# Designing a minibinder against a ParE-like toxin

A tryptophan sits on a helix of our target, a bacterial ParE-like toxin domain-containing protein. Its broad ring offers both a surface for packing and an NH for hydrogen bonding, in a site that also holds tyrosines and arginines.

Target sequence: MKSLTRPSFWRAYATLDPRTREAARRAYRLFAENPAHPSLRFKPLGGYDHVWSVRINEQYRAVDERRGDTIVWVWVGSHNDLDNLFG

Starting minibinder: MLEEFKKLIEVEEMREVYEKLAEEVGEEKAAGLIIDTLEIYEVFDLPANKEEFKIIFAAMAKANGFTEEEKKAADKVAEKAYEVMKKEGYLKEQ

Every structure and outcome here is computed, and none comes from a binding experiment. Each candidate makes substitutions in the best binder so far, called the parent.

## E39->L, F44->M and L46->V

What happens when these three binder positions all become aliphatic? E39 in helix 3 forms a salt bridge with target R25. In the following loop, F44 rests against target F9, W10 and Y28, while L46 grazes T5 and W10.

The combination is predicted to be very damaging. L39 meets R25 without a salt bridge, M44 keeps the aromatic partners and adds a backbone hydrogen bond to Y28, and V46 brushes only W10. No single substitution can be blamed.

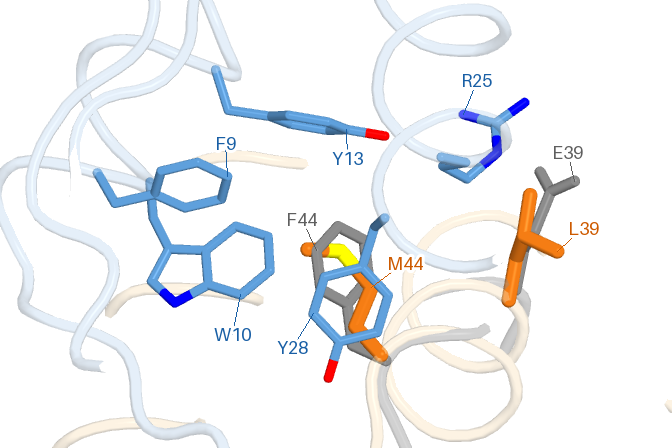
F44->M and E39->L near target F9, W10, R25 and Y28, with old side chains gray, new ones orange and target residues blue. These views use one predicted model apiece and draw its polar contacts as dashes; a bond that most other predictions lack is treated as absent in the text.

## F44->H

Can histidine replace the binder's phenylalanine against target F9, W10 and Y28? The swap is computed to be strongly unfavorable, and no reliable bound arrangement emerges. A smaller, polar ring probably suits this aromatic patch poorly.

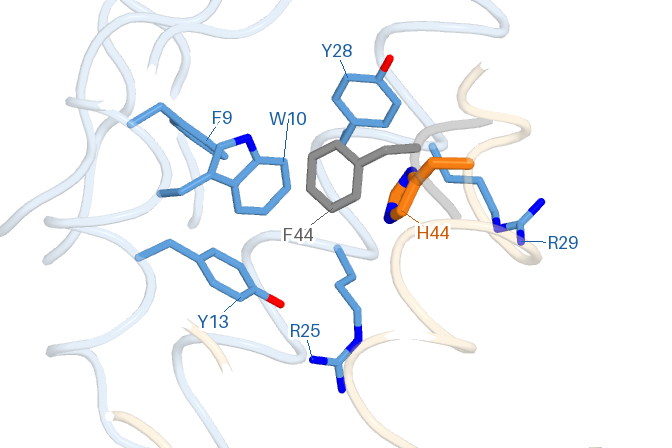
F44->H laid onto the parent's pose, near target F9, W10 and Y28.

## I40->M, F44->M and A63->W

How do two methionines and a tryptophan fare? Binder I40 touches target W10 and Y13, F44 occupies the aromatic patch, and A63 in helix 4 meets target A14.

Together they are predicted to be highly damaging. The binder's placement becomes uncertain, so contacts cannot reveal the cause.

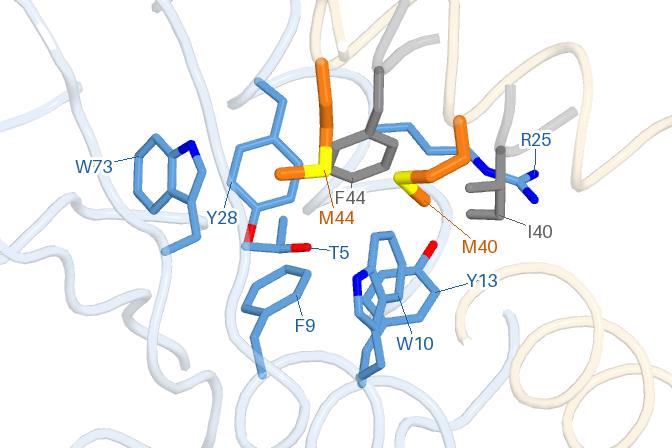
F44->M and I40->M beside target F9, W10, Y13 and Y28.

## E52->S

Binder E52, in helix 4, hydrogen bonds to target T5. Could serine do the same job? This candidate is computed to be very unfavorable, with no dependable pose. Serine can hydrogen bond, but may be too short to reach.

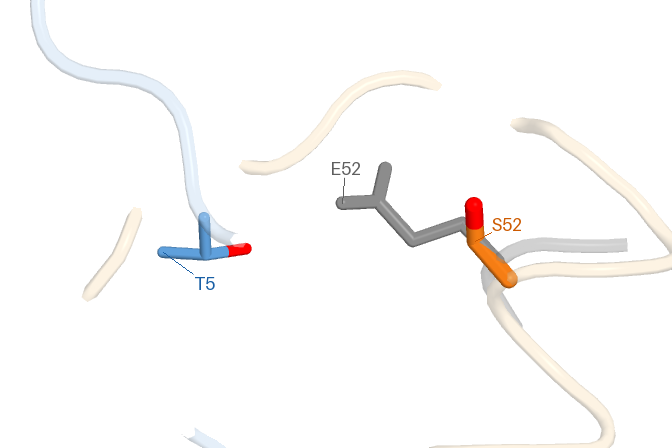
E52->S beside target T5.

## E52->V

What if valine replaces that same partner of target T5? This too is predicted to be severely damaging, and the complex is unresolved. A short side chain with no polar group presumably cannot maintain the link.

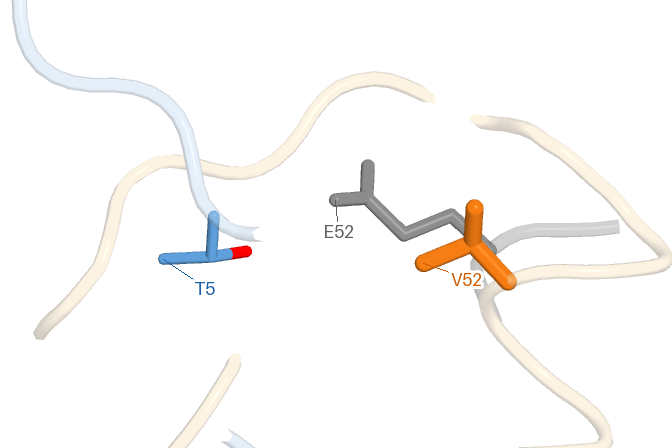
E52->V beside target T5.

## I56->F

Binder I56, in helix 4, leans on target W10. Would an aromatic ring suit that spot? Phenylalanine is computed to be sharply unfavorable. There is no trustworthy pose to inspect, but the larger ring may crowd the tryptophan.

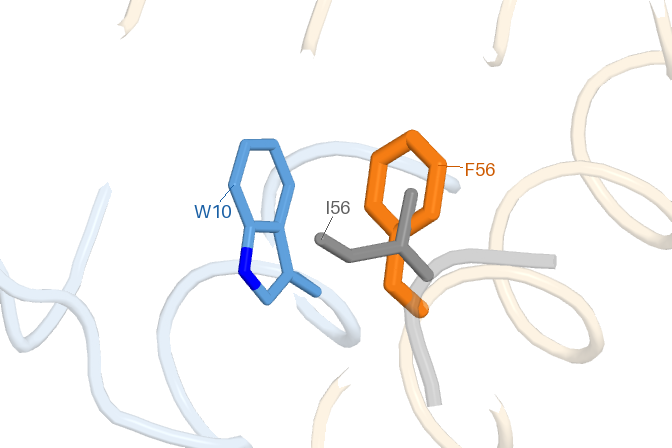
I56->F beside target W10.

## F44->I, I55->Y and A59->I

What about shifting bulk from the loop to helix 4? Binder F44 sits in the aromatic patch, I55 touches target P7, and A59 lies against target W10.

The shift is predicted to be very damaging and leaves the binding geometry unclear. Lost ring packing or new crowding could each contribute.

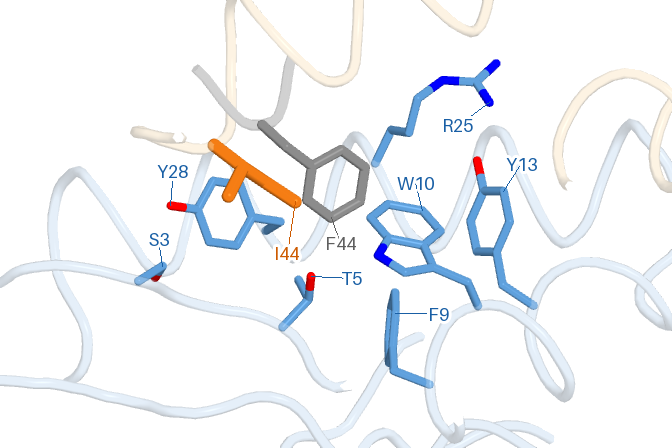
F44->I among target F9, W10 and Y28.

## E39->W

Can tryptophan take over from the binder glutamate paired with target R25? The substitution is computed to be strongly unfavorable, yielding no convincing complex. Tryptophan can stack on arginine, but may be too bulky here.

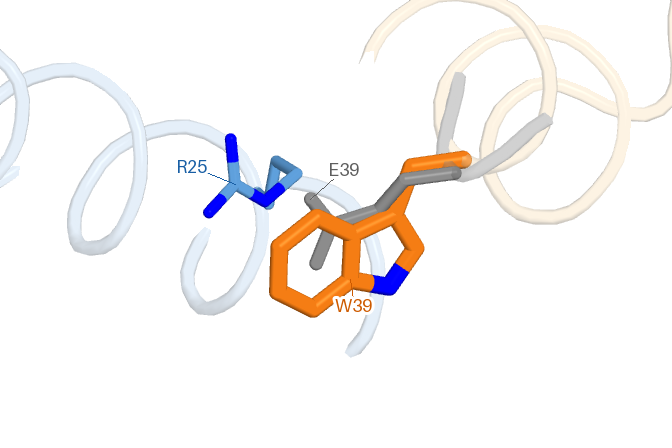
E39->W beside target R25.

## E52->Y

How does tyrosine do in place of binder E52, the hydrogen bond partner of target T5? It is predicted to be advantageous, and this candidate becomes the parent.

Y52 hydrogen bonds to target T5, including its backbone, and to W10, which it also packs against. Elsewhere, binder D45 gains hydrogen bonds to target Y28 and L46 settles onto W10, while A63 leaves A14. Tyrosine plausibly supplies the reach that serine and valine lack, along with a ring for packing.

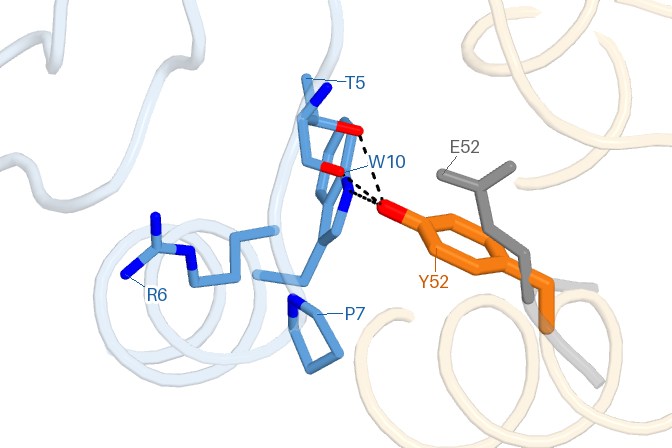
E52->Y with target T5, R6, P7 and W10.

## E39->Q

Binder E39 makes a salt bridge with target R25. What if it keeps its shape but loses its charge? Glutamine is computed to be favorable and is carried forward.

Q39 lies against R25 and hydrogen bonds to it. Binder D36 gains a salt bridge with target R21, and A63 returns to A14. A slim, polar side chain seems to matter more here than a charge.

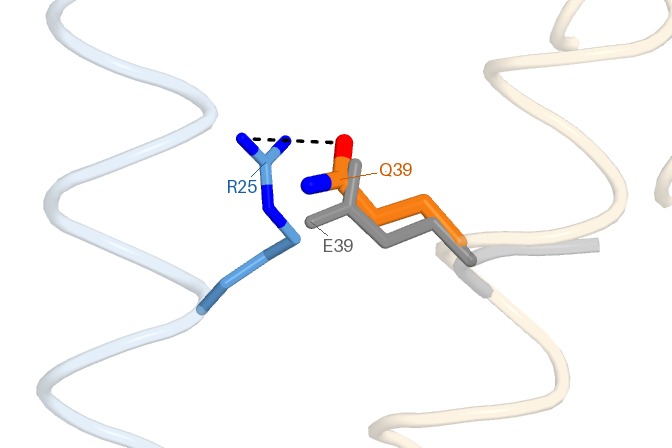
E39->Q beside target R25.

## L2->K, D36->E and N49->D

What comes of lengthening one acid while adding charges elsewhere? Binder D36 in helix 3 pairs with target R21, whereas L2 in helix 1 and N49 in a loop have no lasting target contact.

The trio is predicted to be advantageous and joins the parent. E36 forms salt bridges with both R21 and R25, while K2 and D49 stay off the interface. Binder Y52 also picks up target P7, and M60 reaches W10. Glutamate's extra length is a plausible explanation, though it is not tested alone.

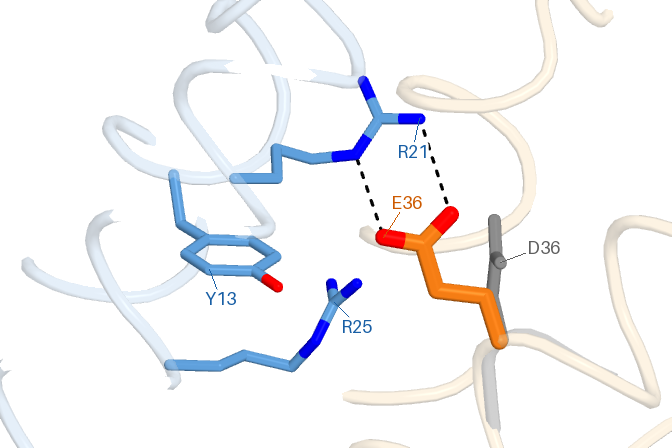
D36->E with target Y13, R21 and R25.

## K76->E

Does reversing a charge matter at binder K76, in helix 5, which has no regular target partner? The reversal is predicted to be tolerated, with essentially no change, so the parent stays. E76 is likewise out of contact, which probably explains the result.

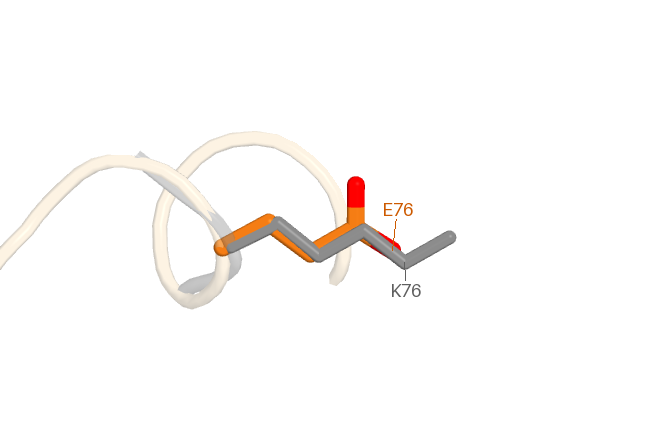
K76->E, with no target residue near enough to draw.

## I40->L, F44->Y and I56->M

Can similar side chains stand in around target W10? Binder I40, F44 and I56 all touch it. I40 also meets target Y13, and F44 meets F9, R25 and Y28.

The set is computed to be highly unfavorable. Each replacement keeps those partners, but binder I55 loses target P7, M60 loses W10 and K62 loses A14, despite added packing along helix 3. Altered shapes may disturb how helix 4 sits.

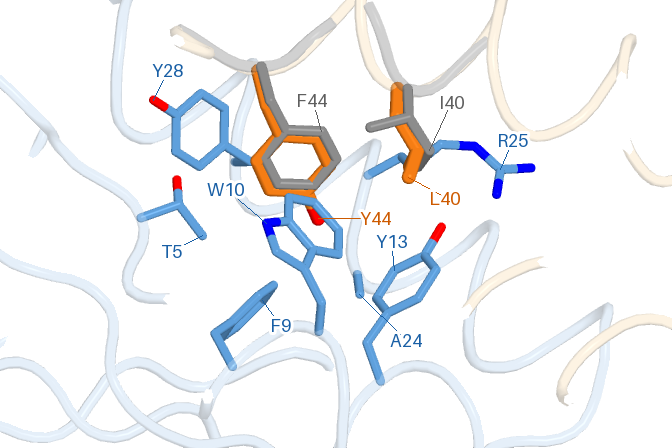
F44->Y and I40->L near target F9, W10, Y13 and Y28.

## F44->R, D45->F and A59->L

What if the loop's phenylalanine moves along by one position, arginine takes its place, and A59 grows? Binder F44 fills the aromatic patch, D45 hydrogen bonds to target Y28, and A59 touches target W10.

This candidate is predicted to be severely damaging and cannot be placed reliably. Burying a charge or crowding W10 might be responsible.

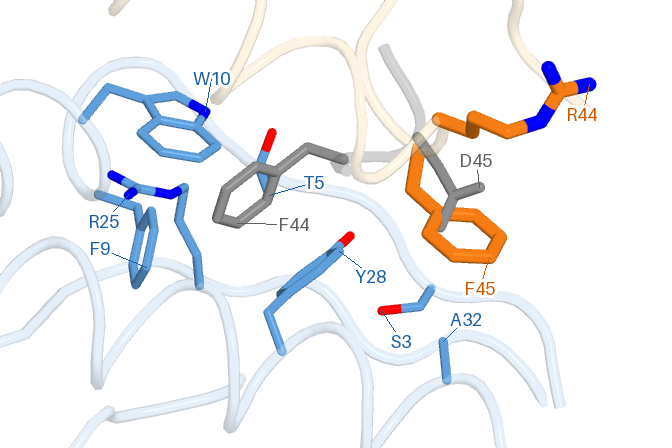
D45->F and F44->R near target F9, W10, R25 and Y28.

## T37->I, E42->K and N64->H

Do substitutions at the margins register? In binder helix 3, E42 only skims target R29. Neither T37 in that helix nor N64 in helix 4 holds a steady contact.

The combination is computed to be favorable and becomes the parent. I37 and K42 have no stable partners, and H64 just grazes target R21. Binder E36 gains a hydrogen bond to target Y13 and Q39 regains one to R25, while helix 4 sheds some packing. The new residues' own contacts do not explain the gain, which may be indirect.

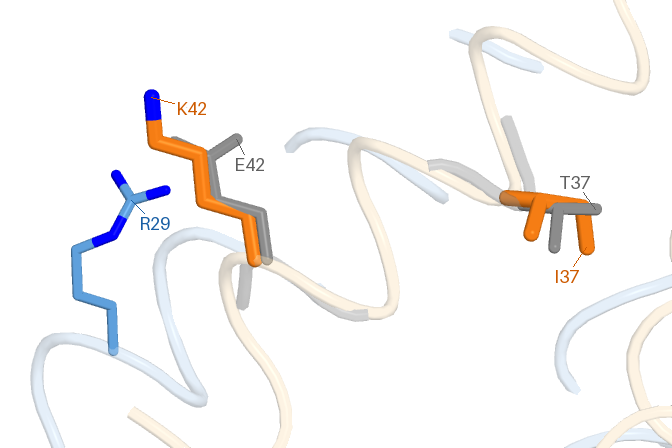
E42->K and T37->I, with target R29.

## Q39->M, L46->F and A59->I

How does a more hydrophobic face perform? Binder Q39 hydrogen bonds to target R25, while L46 and A59 rest on target W10.

It is predicted to be very damaging. M39 touches R25 without the hydrogen bond, F46 stays on W10, and I59 meets W10 and R11. Binder D45 also loses a hydrogen bond to target Y28. Added bulk may fail to repay the lost polar contacts, though the substitutions cannot be separated.

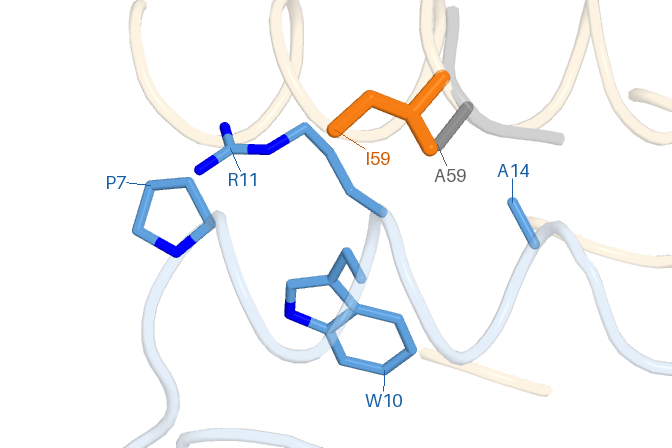
A59->I with target P7, W10, R11 and A14.

## The resulting design

The best design carries L2->K, D36->E, T37->I, E39->Q, E42->K, N49->D, E52->Y and N64->H. It is computed to be far more favorable than the start, with a confidently modelled interface.

Final sequence: MKEEFKKLIEVEEMREVYEKLAEEVGEEKAAGLIIEILQIYKVFDLPADKEYFKIIFAAMAKAHGFTEEEKKAADKVAEKAYEVMKKEGYLKEQ

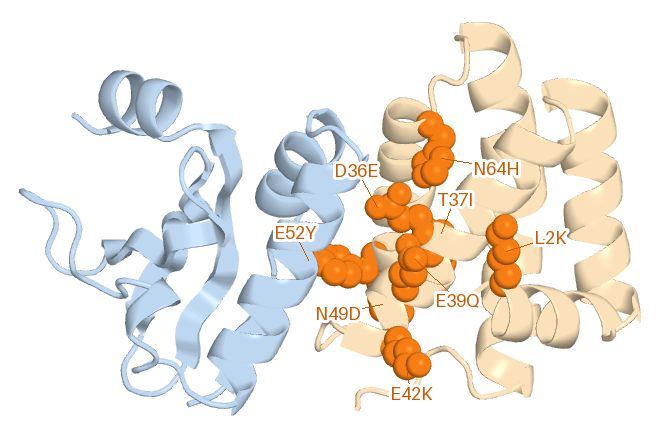
The final complex, with the target pale blue, the binder pale orange and substituted side chains as orange spheres.

## What this target wants

The predictions favor a close hydrophobic fit around target W10, built from binder I40, F44, L46, I56 and a small A59. Position 52 does best with tyrosine, which reaches both T5 and W10 of the target. Along helix 3, the favored design offers acidic E36 to target R21 and R25, and neutral, polar Q39 to R25. In the loop, binder D45 hydrogen bonds to target Y28.

The same predictions argue against short side chains at binder position 52, histidine at 44, phenylalanine at 56 and tryptophan at 39. Every candidate that replaces F44 or enlarges A59 fares much worse, although most carry other substitutions too, so keeping both is the cautious choice.